# Side-chain swaps in a minibinder against a Bacillota AIG2-like protein

The target was the gamma-glutamylcyclotransferase AIG2-like domain-containing protein from Bacillota, possibly a single domain of it.

Target sequence: MKKYYIAYGSNLNLEQMKMRCPDSKLIGTGMLNNYQLLFRSNNRHNAVATVEPCLGEKVPVGIFEISERDEKYLDIYEGFPNLYTKKHMTIHSQNIKDEAMVYVMNDGFDYGIPSQYYLNIIRQGYKDCHLDMKYLDNAVKEISEIVEEMEIKEKYPLGYKDIRP

Starting binder: MRSFEEFYDLVFEYAQEADEETDDPEEFREKLIDLVRAYRSEDPEMAELVLREIDFVLSEDYSSIEEAIEILEGMGPI

Modelled complex:
């Protein structure tokens, strides 16, 4: 039975995706509307990609046809169900009006900065899938700002202000 | 239990063991692969997935074990 999978991170890299999922085929691209691309970690690993609801934002994605064994392999790579869980979303890419599976990180992980090697895999995936790199660049900039703000709040919990008006 | 943490902890544990045995990057890679192959008796599916991942990420050129470990540290799910 054919299954559809939405990738927004390193599995956009076609060489990596073929290695992880031997039966996979990229069948289209699109946008995940009202979501934003973010990066989080469980404090044991570099931060990795997730998507979270965010009205008005969107995330470029690749849409893959996968087999049942491909999904079994993905579940292992993605740490399902403890690290990532599955959501099903309706896609409109070419003549596909069906459900596709997407992995979304579980609650409880802190924001973090992804490694350059991991980001380079995603960057190549954006090139492979002909996605607009500005979305990735903006997400990286935003996560850097978020992490910096968190560090300021931890150091100065009552706010960082000049006392003299 | 199979998890993101178990998969990557296995790679890093074996990379540390391989690093202790040699200073030669080619010997490091071979020892790392041998350690993961030996894990086949515990979980052949996990071992195969880890071997594929190592082959993919270490296909990049590297000149030292430190560089190889940095590449391995950059592995990620999703």
């Amino acid at each position: 039975m054919k299954k559809y999978y939405i990738a927004y991170g390193s599995n956009l890299n076609l060489e990596q995706m073929k290695m992880r999922c031997p039966d996979s085929k990229l069948i289209g691209t699109g946008m995940l509307n009202n979501y934003q691309l973010l990066f989080r970690s469980n404090n044991r690993h570099n931060a990795v990609a997730t998507v979270e609801p965010c009205l008005g934002e969107k995330v470029p994605v690749g849409i893959f046809e996968i087999s049942e064994r491909d999904e079994k392999y993905l579940d292992i790579y993605e740490g399902f169900p403890n690290l990532y869980t599955k959501k099903h979303m309706t896609i409109h890419s070419q003549n596909i009006k069906d459900e596709a599976m997407v992995y979304v990180m579980n609650d409880g992980f802190d924001y973090g900065i992804p490694s350059q090697y991991y980001l380079n895999i995603i960057r190549q995936g954006y090139k492979d899938c002909h996605l607009d790199m500005k979305y990735l660049d903006n997400a990286v900039k935003e996560i850097s700002e978020i992490v910096e703000e968190m560090e300021i709040k931890e150091k100065y919990p009552l706010g960082y202000k000049d006392i003299r008006p | 239990m199979r998890s993101f943490e178990e998969f990557y902890d296995l790679v890093f544990e074996y990379a540390q063991e391989a690093d202790e045995e040699t200073d030669d990057p080619e010997e490091f890679r071979e020892k790392l692969i041998d350690l993961v192959r030996a894990y086949r008796s515990e979980d052949p599916e996990m071992a195969e997935l880890v071997l594929r991942e190592i082959d993919f990420v270490l296909s990049e050129d590297y000149s030292s074990i430190e560089e190889a470990i940095e590449i391995l540290e950059g592995m990620g799910p999703i």

Nothing was tested at the bench, so every structure and every effect on binding here is a prediction.

## Round 1: I78L

I78L made no real difference in silico, and the starting design remained the baseline. The binder's C-terminal isoleucine had rested against target Y8, E78, Y84 and Y103, with its backbone hydrogen-bonded to S10 and E78. Leucine kept the E78 contacts, gave up the rest and picked up target G9. Isoleucine's particular fit therefore seemed dispensable.

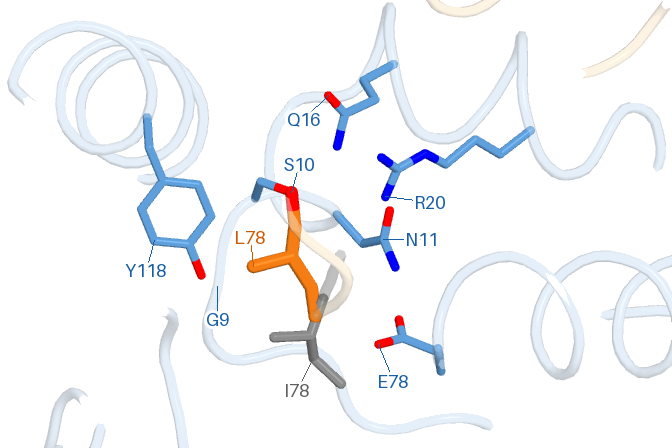
Binder I78L near target G9, S10, N11 and E78, with the old side chain in gray, the new one in orange and target residues in blue. Only one of the repeated predictions is pictured each time, with dashes for its possible hydrogen bonds; only those that persist from model to model count as bonds in the text.

## Round 2: E5R and E73D

E5R with E73D came out level in the prediction and was not kept. In the binder's N-terminal loop, arginine lost the hydrogen bond that E5 had made to target N42. In helix 4, the shorter D73 hydrogen-bonded to target N46, which glutamate had only brushed. Elsewhere, binder F56 reached target I121 and binder G74 bonded to target S115, while binder P77 slipped off target E78 and Y84. Gains and losses may have cancelled.

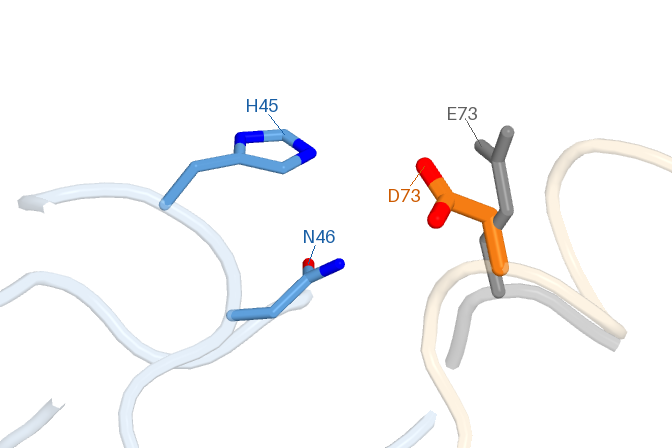
Binder E73D beside target H45 and N46.

## Round 3: Y8F and E53Y

Y8F plus E53Y gave a far poorer predicted binder and was dropped. Binder Y8, in helix 1, had no stable target contact, whereas E53, in helix 3, formed a salt bridge with target R20. The variant could not be placed reliably. Trading that charge pair for a bulky neutral ring was a plausible cause, though the two swaps were not separated.

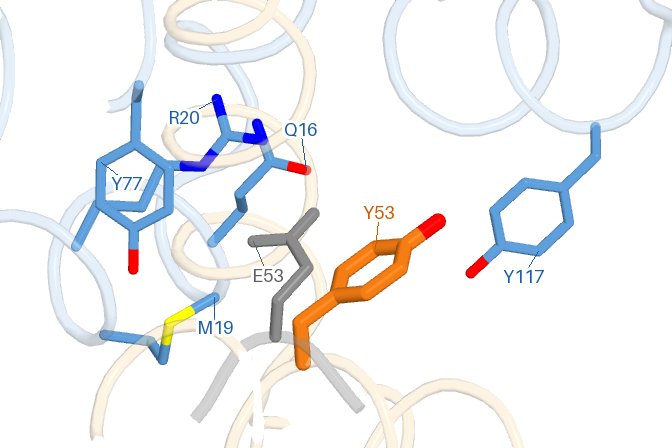
Binder E53Y, laid onto the baseline's pose, near target Q16, M19, R20 and Y77.

## Round 4: E5R and I71T

With E5R and I71T, the binder was about as likely to bind as before, by the model, so the baseline stood. Arginine again gave up the bond to target N42. In helix 4, the smaller, more polar T71 still leaned on target Y117, suggesting that this contact did not require isoleucine. The shifts at binder F56, G74 and P77 from round 2 recurred.

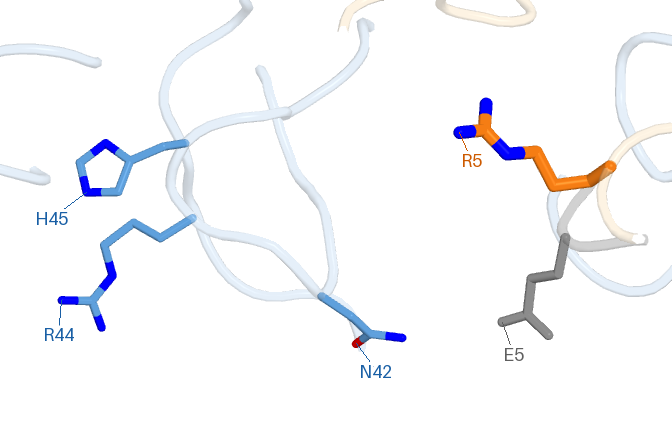
Binder E5R near target N42, R44 and H45.

## Round 5: F56L

F56L underperformed badly in silico and was discarded. From helix 3, the phenylalanine ring had lain across E15, Q16 and M19 on a target helix. With leucine, no trustworthy binding arrangement emerged. Since leucine is also hydrophobic, this lone swap suggested that the patch needed the breadth or flatness of the ring.

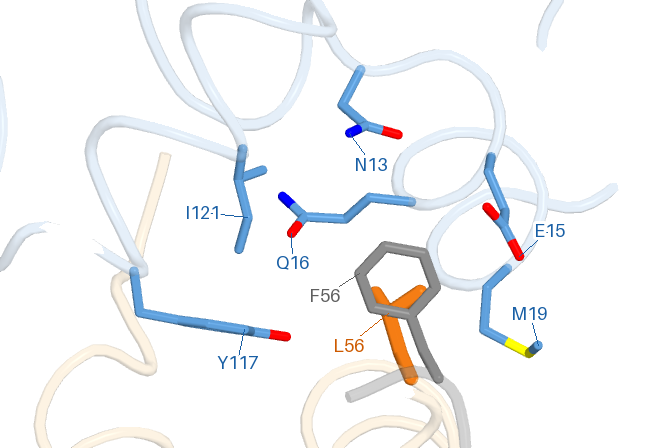
Binder F56L among target E15, Q16, M19, Y117 and I121.

## Round 6: R2M and E53K

R2M together with E53K fell far behind in the prediction and was set aside. Binder R2, near the N terminus, had only grazed target I76, while E53 had paired with target R20. The variant's position on the target was uncertain. Lysine would put a positive charge opposite that arginine, a likely penalty, although a share for R2M could not be excluded.

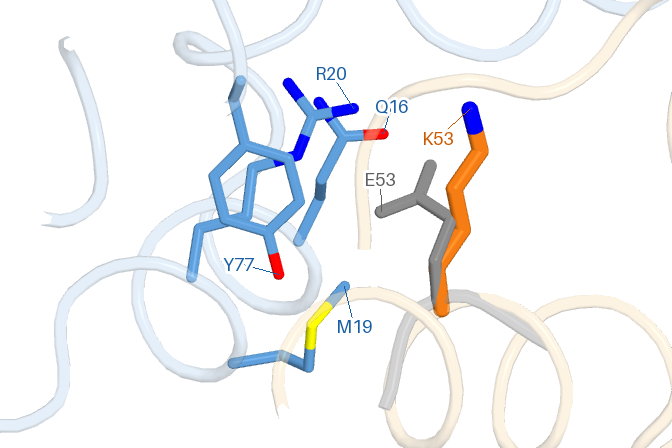
Binder E53K, laid onto the baseline's pose, near target Q16, M19, R20 and Y77.

## Round 7: Y8F and F12L

Y8F and F12L were expected neither to help nor to hurt, and the baseline was unchanged. Neither helix 1 position held a steady target contact before or after. The shifts at binder F56, G74 and P77 appeared here too, so they were probably not specific to any swap. Because Y8F was tolerated here, E53Y became the stronger suspect for round 3.

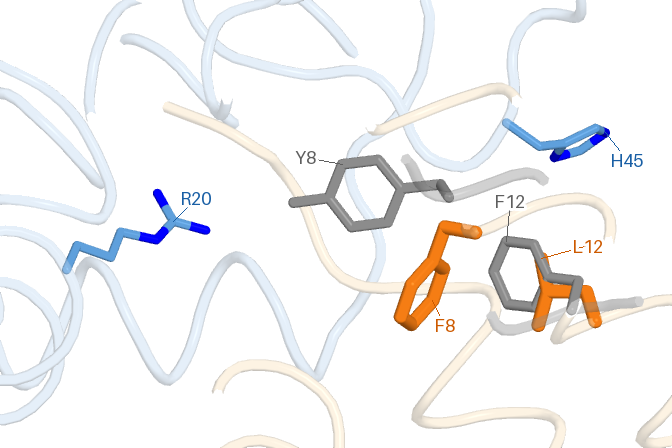
Binder Y8F and F12L, with target R20 and H45.

## Round 8: G74W

The G74W variant was less likely to bind, by the model, and was not adopted. In helix 4, the glycine had sat just within reach of target S115, Y117 and Y118. Tryptophan left the docking unresolved. The largest side chain probably lacked room where the binder's backbone ran so close to the target.

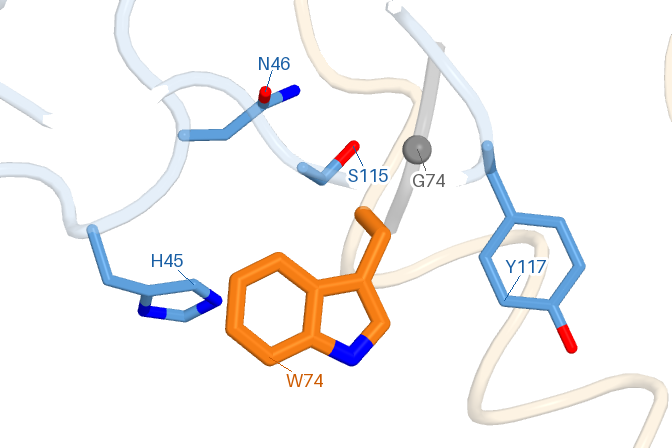
Binder G74W near target H45, N46, S115 and Y117.

## Round 9: L49A and F56H

L49A combined with F56H came out behind in the prediction, leaving the baseline in place. In helix 3, L49 had nestled among target Y73, I76 and Y77, and F56 had covered target E15, Q16 and M19. No dependable complex was modelled for the variant. Alanine removes most of leucine's nonpolar surface, and histidine is smaller and more polar than phenylalanine, so either could have been responsible.

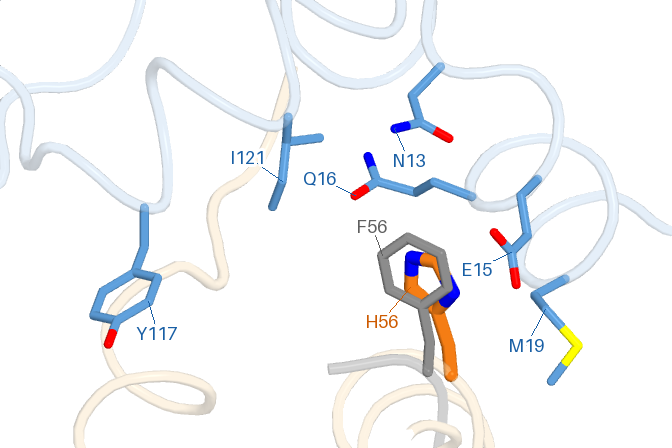
Binder F56H among target E15, Q16, M19, Y117 and I121.

## Round 10: F4L and E53V

F4L and E53V together were expected to hurt severely and were not retained. Binder F4, in the N-terminal loop, had rested on target L83, and valine at 53 could not replace the salt bridge to target R20. The model found no convincing placement. This fitted the other results at 53, but losing the F4 ring might also have mattered.

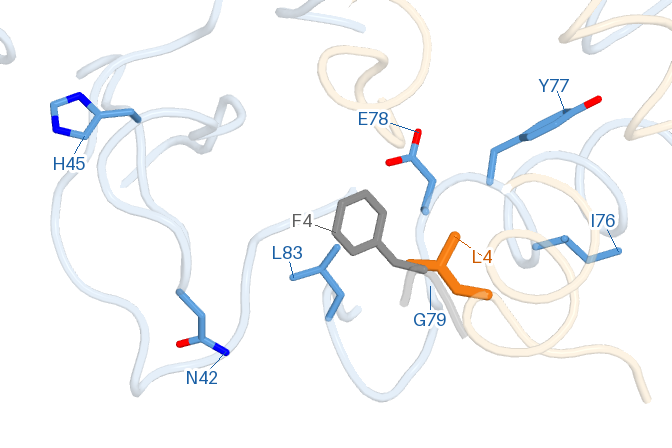
Binder F4L near target N42, H45, I76, Y77 and L83.

## Round 11: E5D and E6T

E5D with E6T outperformed the baseline by a wide margin in silico and replaced it. The swapped loop residues did little directly. D5 exchanged the hydrogen bond to target N42 for a glancing contact with N82, and T6 skimmed target L83, where E6 had made no lasting contact.

More changed in the adjoining helix 1. Binder Y8 now lay against target Y77 and hydrogen-bonded to its backbone, and binder D9 bonded to target H45, although binder I78 lost a backbone bond to target S10. The shorter side chains may have let helix 1 settle against the target, but neither swap could be credited alone.

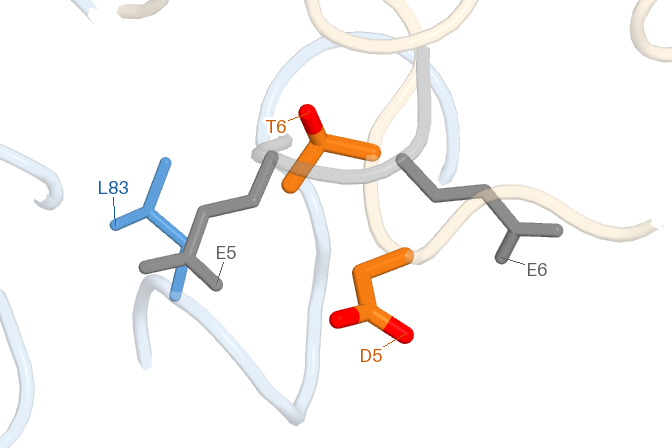
Binder E5D and E6T near target L83, with the old binder laid onto the new pose.

## Round 12: P77A

P77A made a poorer predicted binder than the new baseline and was left out. In the C-terminal tail, proline had fitted against target V48, E78 and Y84. Alanine kept V48, touched Y118 and made backbone bonds to S10 and R20, but lost E78 and Y84. Farther off, binder D9 lost its salt bridge to target R44 and its bond to H45. Proline's rigid ring probably helped hold the tail in a shape that suited the wider interface.

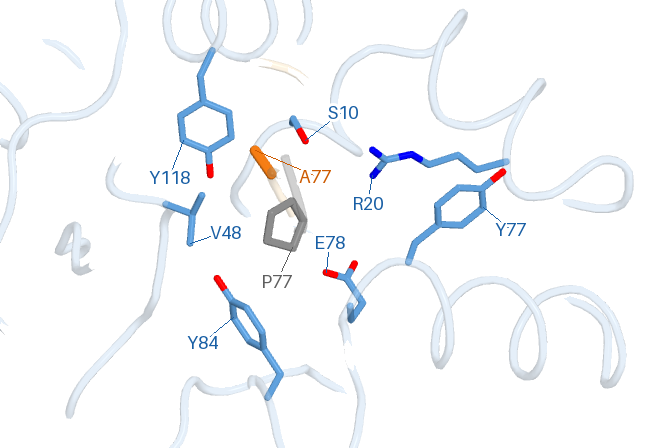
Binder P77A among target S10, R20, V48, E78, Y84 and Y118.

## Round 13: E53V and F56R

By the model, E53V plus F56R was much less likely to bind, and the baseline held. The swaps removed both the acid facing target R20 and the ring over target E15, Q16 and M19, and no reliable pose remained. Arginine might in principle have paired with E15, but nothing suggested a rescue. The two losses could not be apportioned.

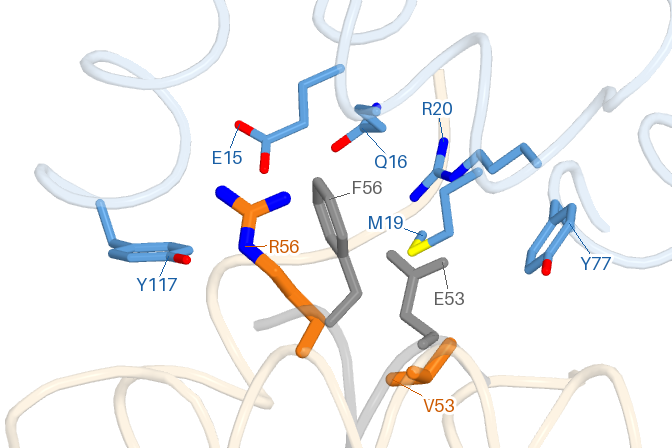
Binder F56R and E53V near target E15, Q16, M19 and R20.

## Round 14: I78T

I78T came out ahead in the prediction and became the baseline. Threonine kept isoleucine's contacts with target Y8 and Y84, gave up side-chain packing with E78 and Y103, and added a hydrogen bond to the backbone of target A49. Its own backbone now paired with target G9 as well as S10 and N11, and binder P77 gained a bond to S10. A compact side chain with a hydroxyl apparently suited this partly polar pocket better than isoleucine or leucine.

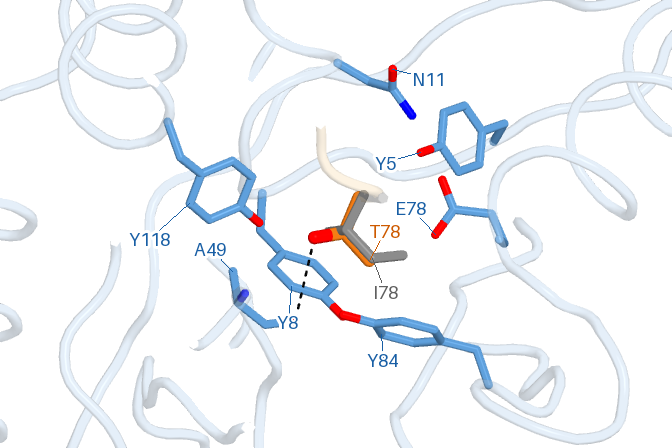
Binder I78T among target Y8, N11, A49, E78 and Y84.

## Round 15: R2E and F7P

R2E with F7P produced a better predicted binder, and both swaps were carried forward. Binder position 2 had no persistent target contact either way. At the start of helix 1, F7 had touched target Y77, and proline reached both I76 and Y77. Binder D5 gained a hydrogen bond to target N82, binder Y8 moved from target Y77 to H45, and binder E70 left target Y117. Proline is well suited to a helix's first turn and may have helped seat it, but its effect was not isolated from R2E.

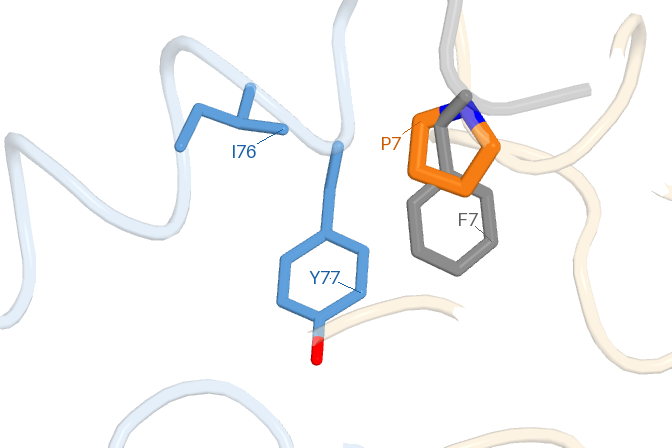
Binder F7P beside target I76 and Y77.

## The resulting design

The best design carried R2E, E5D, E6T, F7P and I78T. It far outperformed the start in silico, with a confidently modelled interface.

Final binder: MESFDTPYDLVFEYAQEADEETDDPEEFREKLIDLVRAYRSEDPEMAELVLREIDFVLSEDYSSIEEAIEILEGMGPT

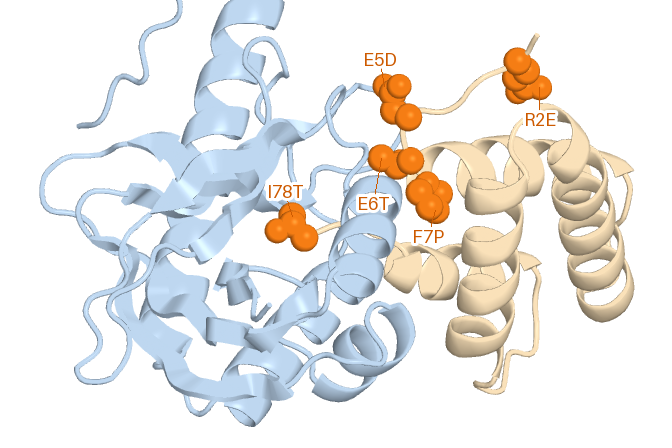
The whole final complex, with the target in pale blue, the binder in pale orange and side chains that differ from the start as orange spheres.

## What this target wants from a binder

In helix 3, the predictions favored phenylalanine at 56 over target E15, Q16 and M19, and glutamate at 53 opposite target R20. Every variant that replaced either fell behind, although only F56 was changed alone. Nonpolar M46 and L49 covered the target patch around I76, with weaker evidence that they were needed.

At the C terminus, the model preferred proline at 77 against target V48, E78 and Y84, followed by a small polar threonine. The tail's backbone bonded to target G9, S10, N11 and R20. Threonine's side-chain bond to target A49 was not evident in the final model, so that explanation stayed tentative.

Near the N terminus, the favored combination was compact D5, T6 and P7, meeting target N82, L83, I76 and Y77. Binder Y8 and D9 then engaged the target loop around H45.

The predictions argued against removing the acid at 53, replacing the phenyl ring at 56, putting a bulky residue at 74 and trading proline 77 for alanine.